# Mutating a nanobody against a DUF1273 family protein

The target was a DUF1273 family protein from Bacteroidales.

Target sequence: MEQRKFSRAATAAFTGHRFVDASLREHVKKRLTRAVLDAYGNGIRNFISGFAIGFDMMAAEVVVSLKQIYPDIILTAAVPFKGQAARFGFYDRKRYDRLLEVADEVIVLSERYYPRCFLDRDEFMVNNSSLLIGYYDGREKGGTFYTIRKAMAQNIPIVNVF

Starting nanobody, numbered sequentially along the chain: EVQLQASGGGLVQAGGSLRLSCAASGRTSDIYLLAWFRQAPGKEREFVTAILWNSDLTSYTDSVKGRFTISRDNAKNTVYLEMNSLKPEDTAVYYCATPSPDRNLISYEAEKYDYWGQGTQVTVSS

Folding the sequences together gives this model.
Amino acid sequence: MEQRKFSRAATAAFTGHRFVDASLREHVKKRLTRAVLDAYGNGIRNFISGFAIGFDMMAAEVVVSLKQIYPDIILTAAVPFKGQAARFGFYDRKRYDRLLEVADEVIVLSERYYPRCFLDRDEFMVNNSSLLIGYYDGREKGGTFYTIRKAMAQNIPIVNVF
Amino acid sequence: EVQLQASGGGLVQAGGSLRLSCAASGRTSDIYLLAWFRQAPGKEREFVTAILWNSDLTSYTDSVKGRFTISRDNAKNTVYLEMNSLKPEDTAVYYCATPSPDRNLISYEAEKYDYWGQGTQVTVSS
Repeated sequence: MEQRKFSRAATAAFTGHRFVDASLREHVKKRLTRAVLDAYGNGIRNFISGFAIGFDMMAAEVVVSLKQIYPDIILTAAVPFKGQAARFGFYDRKRYDRLLEVADEVIVLSERYYPRCFLDRDEFMVNNSSLLIGYYDGREKGGTFYTIRKAMAQNIPIVNVF
Repeated sequence: EVQLQASGGGLVQAGGSLRLSCAASGRTSDIYLLAWFRQAPGKEREFVTAILWNSDLTSYTDSVKGRFTISRDNAKNTVYLEMNSLKPEDTAVYYCATPSPDRNLISYEAEKYDYWGQGTQVTVSS
């Protein structure tokens, strides 16, 4: 984390559930695109995704699409450990690999899996951002809840696209 | 439309306590978050605390952490602010507010809030 190209003030992070209902996917994508554009209009340039299956990869893909219009947008991957995608299904592994190829920065937080690696990745993302863009249904459990709680404790604004 | 009614202000000595209430009426199903802001004389409104309407998640500005507690009673559509260990610096008009039903989960800027209650004066004497 020593060679950063972005300030915390210009950085937003994504957090969201691993499941996005297929019937709502286009609605969520539209709201997410608007949220990224609004953040860009307010000075955000760096967008951090955890590259998990579900919302994280959808958000990364939206950022990649918007980079075609706004070339100063930066996509940063915050990977909890080397080999995060080793147990993804074929389709999700291909998406993950393509997104990593086009990401401007890839931060690998650990060489190996350990029990807290996903939560520590989430804390890293919160500690390095000034805005959270989330897909959160309000339930008080799971990684998304943890990340939302950490952001609120630090008075980081949160946009919910759920 | 959502209507908000703040109450419970008053005069108290330093070190004392007060409890503010914010009652919501109208389209309360549109409320996702309720926040307290305050405005001291000659200053802009500043964020104090907020609570999510359907969870126990809260946020506090640093100067009130450990002294103020926000809570809600959804059956009464009411949010409470318990203010303890009050200081003269807490003297202000306190407002409750909520954003319109849109994409914001929480914001710390007053201009992001569309519905405001009338203020209630809190005065802390030394």

None of these binders was made or tested, and all structures and binding effects are predictions.

## Round 1: S107Y

When S107Y was assessed, the binder was predicted to fall far short of the starting design. Ser107, in the binder's CDR3, had only grazed target Pro157. With tyrosine there, no reliable binding pose emerged, which suggested that the position could not accommodate a large ring. Serine was retained.

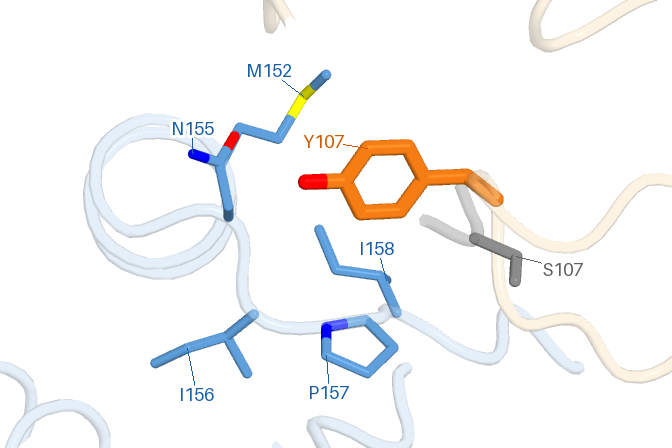
S107Y, with the old side chain in gray, the new one in orange, and target Met152 and Asn155 through Ile158 in blue. These views use one predicted model apiece and draw its polar contacts as dashes; some don't hold up in repeat predictions, and the text doesn't count them.

## Round 2: S59D

With S59D, predicted binding weakened sharply, and the mutation was dropped. Ser59 in CDR2 had rested against target Met152 and hydrogen-bonded to both its backbone and target Asn155. The aspartate variant could not be placed on the target with confidence. A serine hydroxyl can donate a hydrogen bond, whereas a carboxylate only accepts them and is costly to bury, and either difference could have accounted for the loss.

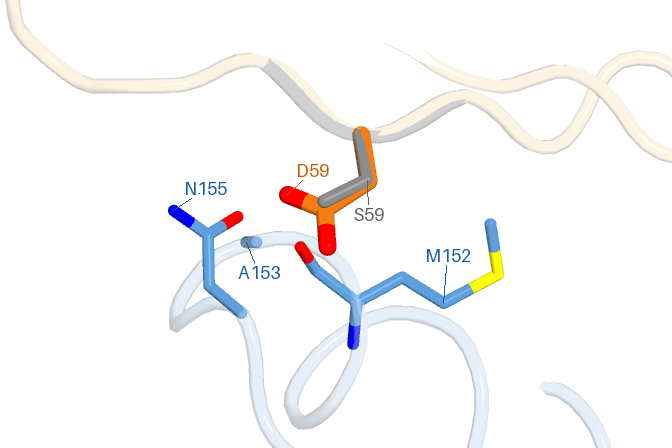
S59D laid onto the earlier design's pose, beside target Met152, Ala153 and Asn155.

## Round 3: N104G

With N104G, the binder was expected to hold the target much as before. Asn104 in CDR3 had made only glancing contact with target Ile158 and Val159. Glycine formed a backbone-to-backbone hydrogen bond with target Asn160, and binder Tyr108 gained a hydrogen bond to the backbone of target Ile156. The added bonds brought no net advantage, so asparagine stayed.

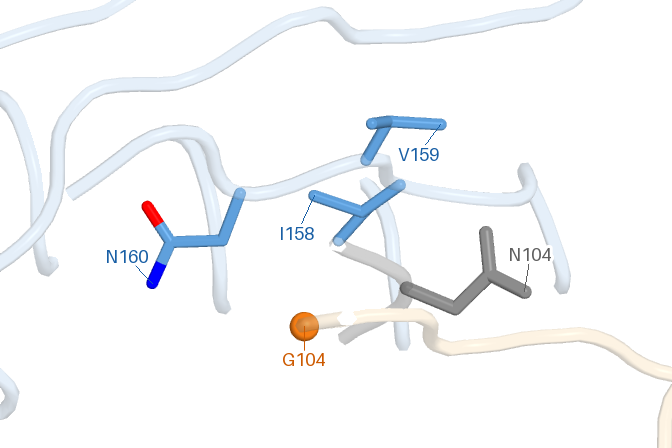
N104G beside target Ile158, Val159 and Asn160.

## Round 4: R103N

Were R103N made, the prediction ran, recognition of the target would continue essentially unaltered. Arg103 in CDR3 had formed a salt bridge with target Asp38 while lying against the like-charged target Arg34. Asparagine gave up both contacts but preserved the main-chain hydrogen bond with target Asn160. The lost attraction and the relieved repulsion may have roughly cancelled. The mutation was not adopted.

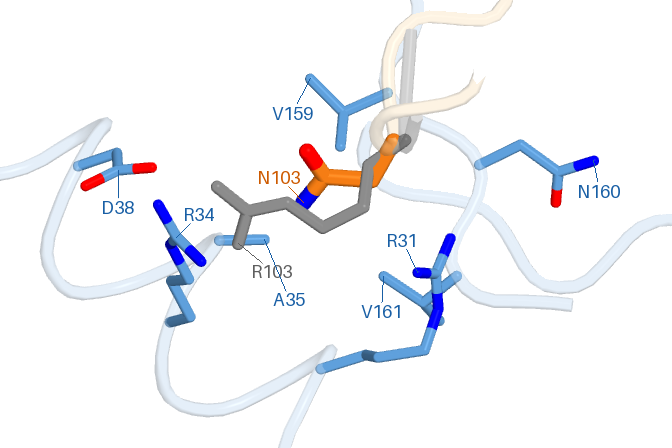
R103N among target residues including Arg31, Arg34, Asp38 and Asn160.

## Round 5: I106Y

On assessment, the I106Y binder was predicted to underperform the starting design, still the best design so far. Ile106 in CDR3 had nestled against target Met152 and Ile158, sharing a backbone hydrogen bond with the latter. Tyrosine kept these contacts, reached target Asn155, Ile156 and Pro157, and hydrogen-bonded to Asn155. However, binder Tyr108 lost its packing against target Ile156, so the larger ring may have competed with its neighbour for the same surface. Isoleucine remained.

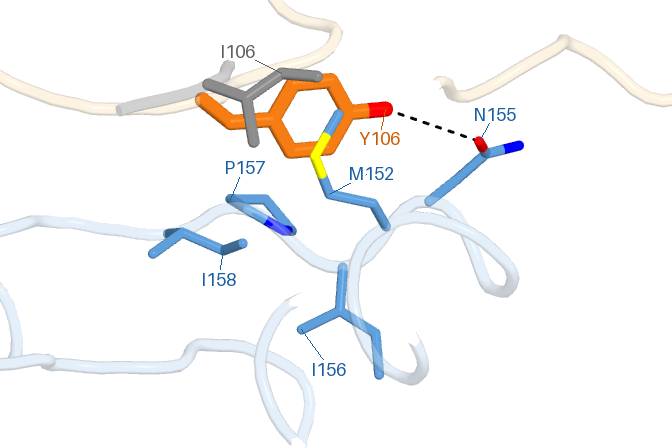
I106Y with target Met152 and Asn155 through Ile158.

## Round 6: Y108D

With Y108D, modelled binding became far weaker. Tyr108 in CDR3 had lain across the target loop of Asn155, Ile156 and Pro157, and the aspartate variant yielded no trustworthy pose. A short, charged side chain was presumably a poor substitute for a broad aromatic face. The mutation was discarded.

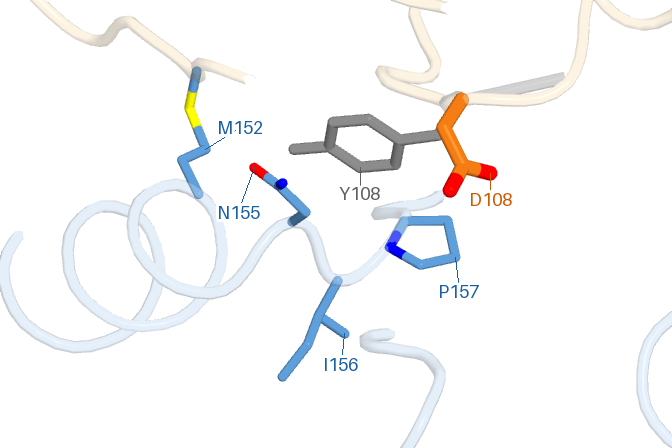
Y108D laid onto the earlier design's pose, with target Met152, Asn155, Ile156 and Pro157.

## Round 7: Y108L

With Y108L, the binder was expected to bind far less avidly. Leucine preserved hydrophobic character where binder Tyr108 had covered the target loop, yet the complex again had no dependable arrangement. This implied that the loop needed something more particular to tyrosine, such as its flat ring, its reach or its hydroxyl. Tyrosine was kept.

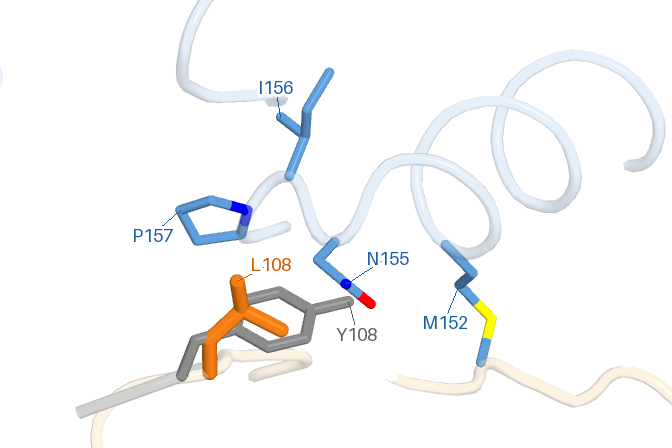
Y108L with target Met152, Asn155, Ile156 and Pro157.

## Round 8: D56T

If D56T were made, recognition of the target was predicted to improve. Asp56 in CDR2 had hydrogen-bonded through its backbone to target Glu140, at the price of bringing negative charges together. Threonine kept that bond, added a side-chain hydrogen bond and packed against the glutamate. Binder Ser55 also traded packing for a hydrogen bond to Glu140, while binder Leu57 lost contact with target Ile148. The gain probably came from replacing a repelling charge with a neutral hydrogen-bond donor. D56T was carried forward.

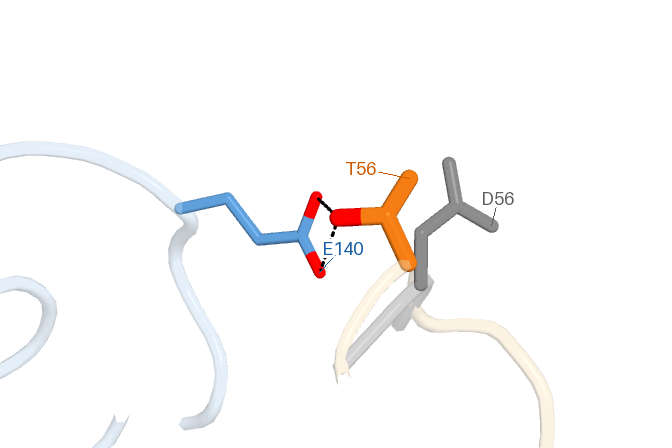
D56T beside target Glu140.

## Round 9: I106V

Assessed on top of D56T, I106V gave a binder predicted to outperform the best design so far. Valine, a methylene smaller than isoleucine, kept the packing and backbone hydrogen bond with target Ile158 but no longer reached target Met152.

Other contacts shifted too. Binder Tyr32 gained packing and a hydrogen bond with target Asn160, binder Leu57 recovered target Ile148, and binder Leu105 lost its hold on target Ile148 and Ile158. The benefit may therefore have come from a resettling of the interface more than from valine's own contacts. I106V was carried forward.

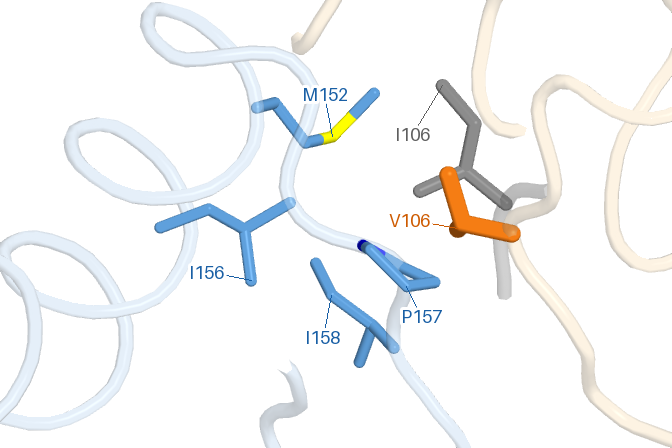
I106V with target Met152, Ile156, Pro157 and Ile158.

## Round 10: D102E

With D102E, computed binding held steady. Asp102 in CDR3 had only brushed target Arg31, and the longer glutamate did the same, forming no salt bridge despite the complementary charges. Aspartate was left in place.

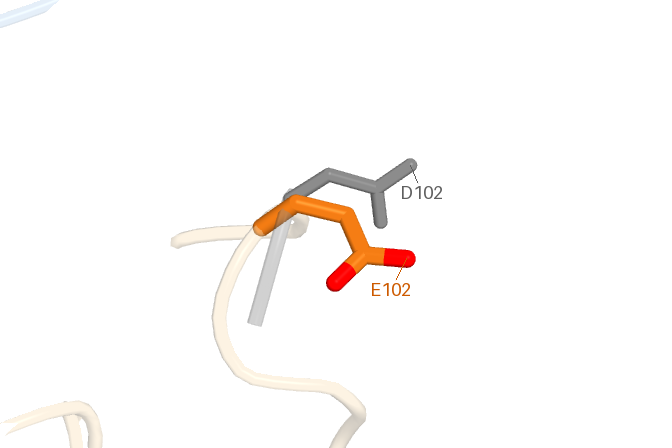
D102E, with no target residue close enough to be drawn.

## Round 11: P99I

With P99I, the binder was expected to bind the target more avidly. Neither proline nor isoleucine at this CDR3 position made lasting contact with the target. Elsewhere, binder Asn104 gained a hydrogen bond to the backbone of target Asn160, and binder Val106 came to rest against target Met152. Packing was lost between binder Tyr32 and target Asn160, and between binder Leu57 and target Ile148.

Proline restricts the backbone, so its replacement may have let CDR3 sit more favorably, although the contacts alone did not establish the cause. P99I joined D56T and I106V in the best design so far.

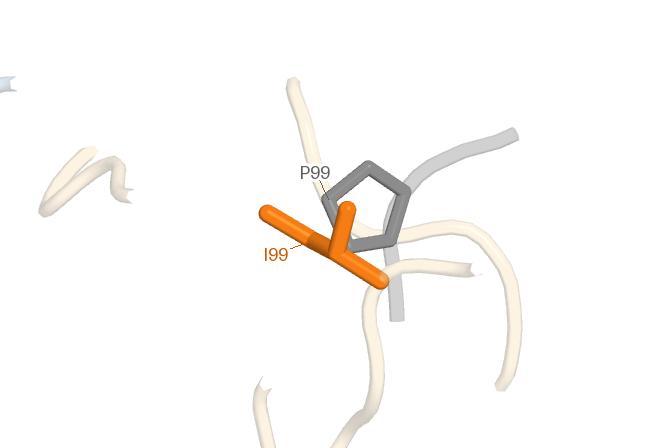
P99I, with no target residue near enough to appear.

## Round 12: Y32K

Were Y32K made, predicted recognition would deteriorate. Tyr32 in CDR1 by then lay only lightly against target Asn160, and lysine found no stable partner. Binder Asn104 lost its hydrogen bonds to the backbone of that same Asn160, and binder Leu57 parted from target Tyr136. New contacts, from binder Asp102 to target Arg31 and from binder Leu105 to target Ile148 and Ile158, evidently did not compensate. Tyrosine, which may have helped to position CDR3, was retained.

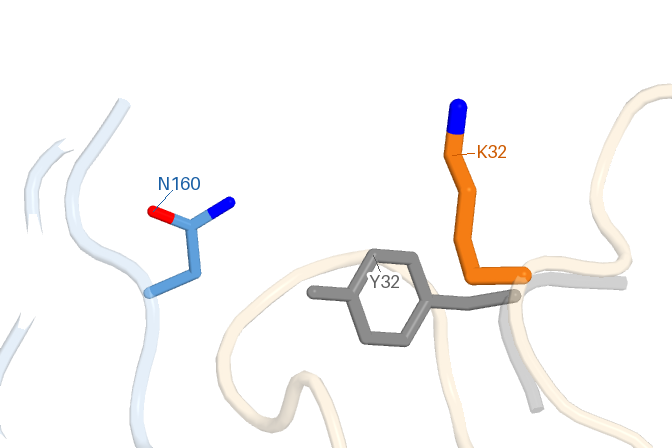
Y32K near target Asn160.

## Round 13: N104G

Reassessed in the new background, N104G gave a binder predicted to perform like the best design so far. Binder Asn104 now packed against target Asn160 and hydrogen-bonded to the backbones of target Asn160 and Phe162. Glycine kept only the main-chain bond with Asn160. As in round 3, the side chain appeared dispensable, even though it had since acquired more contacts. The mutation was not taken up.

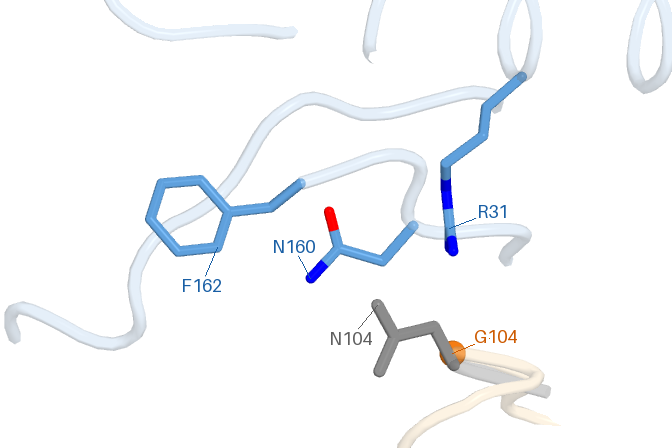
N104G with target Arg31, Asn160 and Phe162.

## Round 14: V106I

With V106I, which reversed round 9, predicted binding stayed level. Both residues packed against target Met152 and Ile158 and shared a backbone hydrogen bond with Ile158, although the mutation cost binder Leu52 its contact with Met152. Valine's earlier advantage thus seemed to depend on context, since it was no longer evident once P99I was present. Valine stayed.

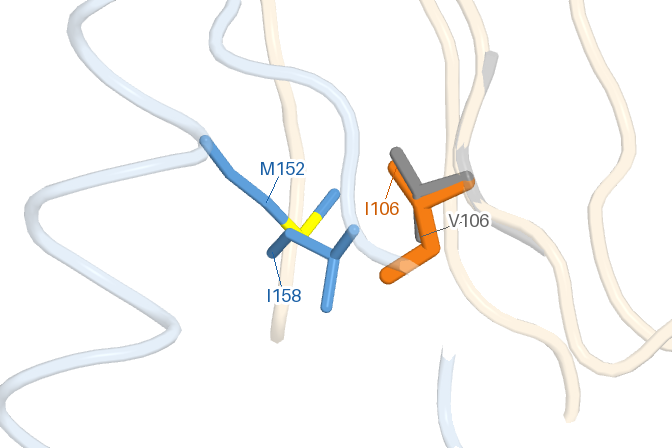
V106I beside target Met152 and Ile158.

## Round 15: L105I

With L105I, the binder was expected to bind about as avidly as before. Leu105 in CDR3 by this stage merely skimmed target Ile158 and Val159. Isoleucine settled against Val159, but that contact apparently added little, and leucine was kept.

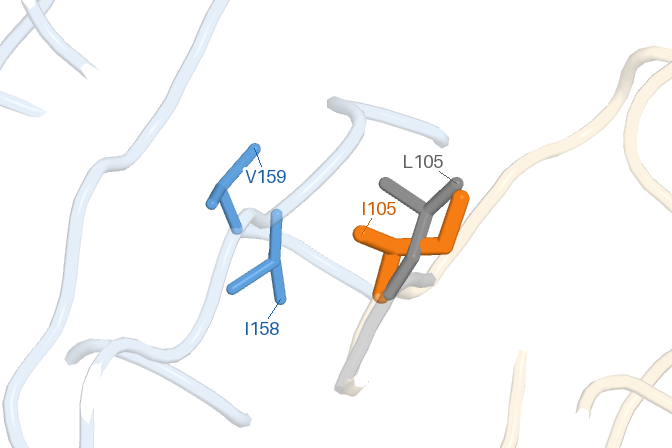
L105I beside target Ile158 and Val159.

## Round 16: Y108G

If Y108G were made, recognition was predicted to deteriorate severely. Binder Tyr108 had covered target Asn155, Ile156 and Pro157 and hydrogen-bonded to the backbone of Ile156. Glycine maintained none of this, and renewed contact between binder Leu57 and target Ile148 did not make up the difference. Together with rounds 6 and 7, the result pointed to tyrosine as an anchor of the interface. The mutation was rejected.

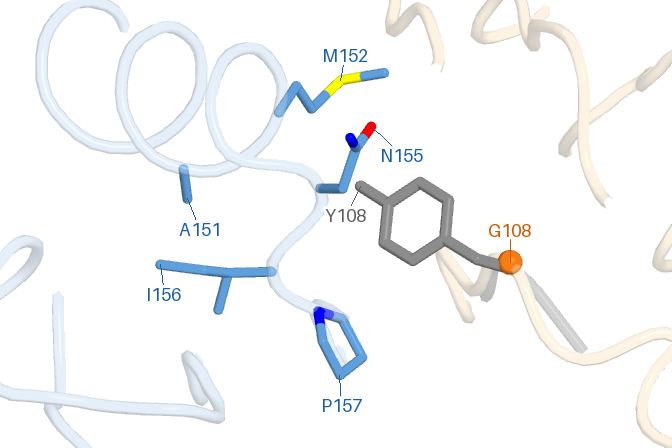
Y108G with target Ala151, Met152, Asn155, Ile156 and Pro157.

## Round 17: D102G

When D102G was assessed, the binder was predicted to roughly match the best design so far. Binder Asp102 had no persistent target contact in this background, and glycine only just reached target Arg31. Since neither lengthening nor removing the side chain had mattered much, the position appeared peripheral. The mutation was not adopted.

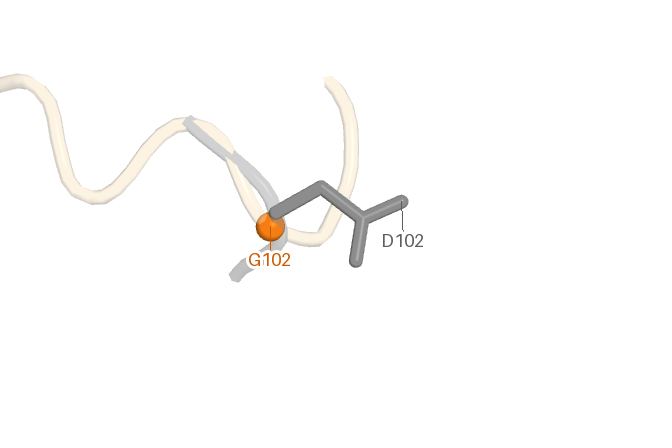
D102G, with no target residue within drawing distance.

## The final design: D56T/P99I/I106V

The best design overall carried D56T/P99I/I106V. It was predicted to bind far better than the starting nanobody, through a confidently modelled interface.

Final sequence: EVQLQASGGGLVQAGGSLRLSCAASGRTSDIYLLAWFRQAPGKEREFVTAILWNSTLTSYTDSVKGRFTISRDNAKNTVYLEMNSLKPEDTAVYYCATISPDRNLVSYEAEKYDYWGQGTQVTVSS

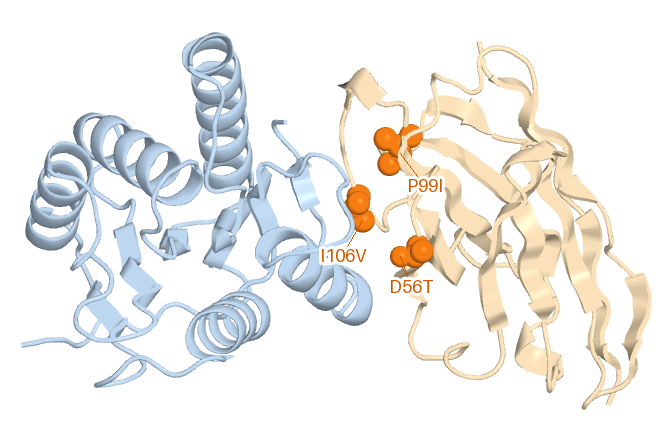
The whole final complex, with the target in pale blue, the binder in pale orange and the side chains of D56T/P99I/I106V as orange spheres.

## What the target wanted from a binder

The predictions favored a binder that held the target's stretch from Met152 to Asn160 with both CDR2 and CDR3. Binder position 108 called for tyrosine, spread over the target's Asn155 to Pro157 loop. Position 59 suited a small hydroxyl side chain that could bond to target Met152 and Asn155. At position 106, a branched aliphatic residue, valine or isoleucine, packed against target Met152 and Ile158. The backbones of binder residues 104 and 106 bonded to the target strand at Asn160 and Ile158, respectively.

Opposite target Glu140, the predictions preferred neutral, hydrogen-bonding threonine at binder position 56, alongside Ser55. Away from direct contact, isoleucine was preferred to proline at 99, and at the edge of the interface tyrosine was preferred to lysine at 32. Binder Leu52 and Leu57 added packing around target Met152, and framework Tyr60 and Lys65 added hydrogen bonds, but none of those four was varied. Binder positions 102 to 105 tolerated the substitutions tried and gained nothing from them.

The predictions argued against aspartate at binder positions 56 and 59, a bulky ring at 106 or 107, and lysine at 32. They also weighed heavily against trading Tyr108 for a smaller residue, whether charged, aliphatic or glycine.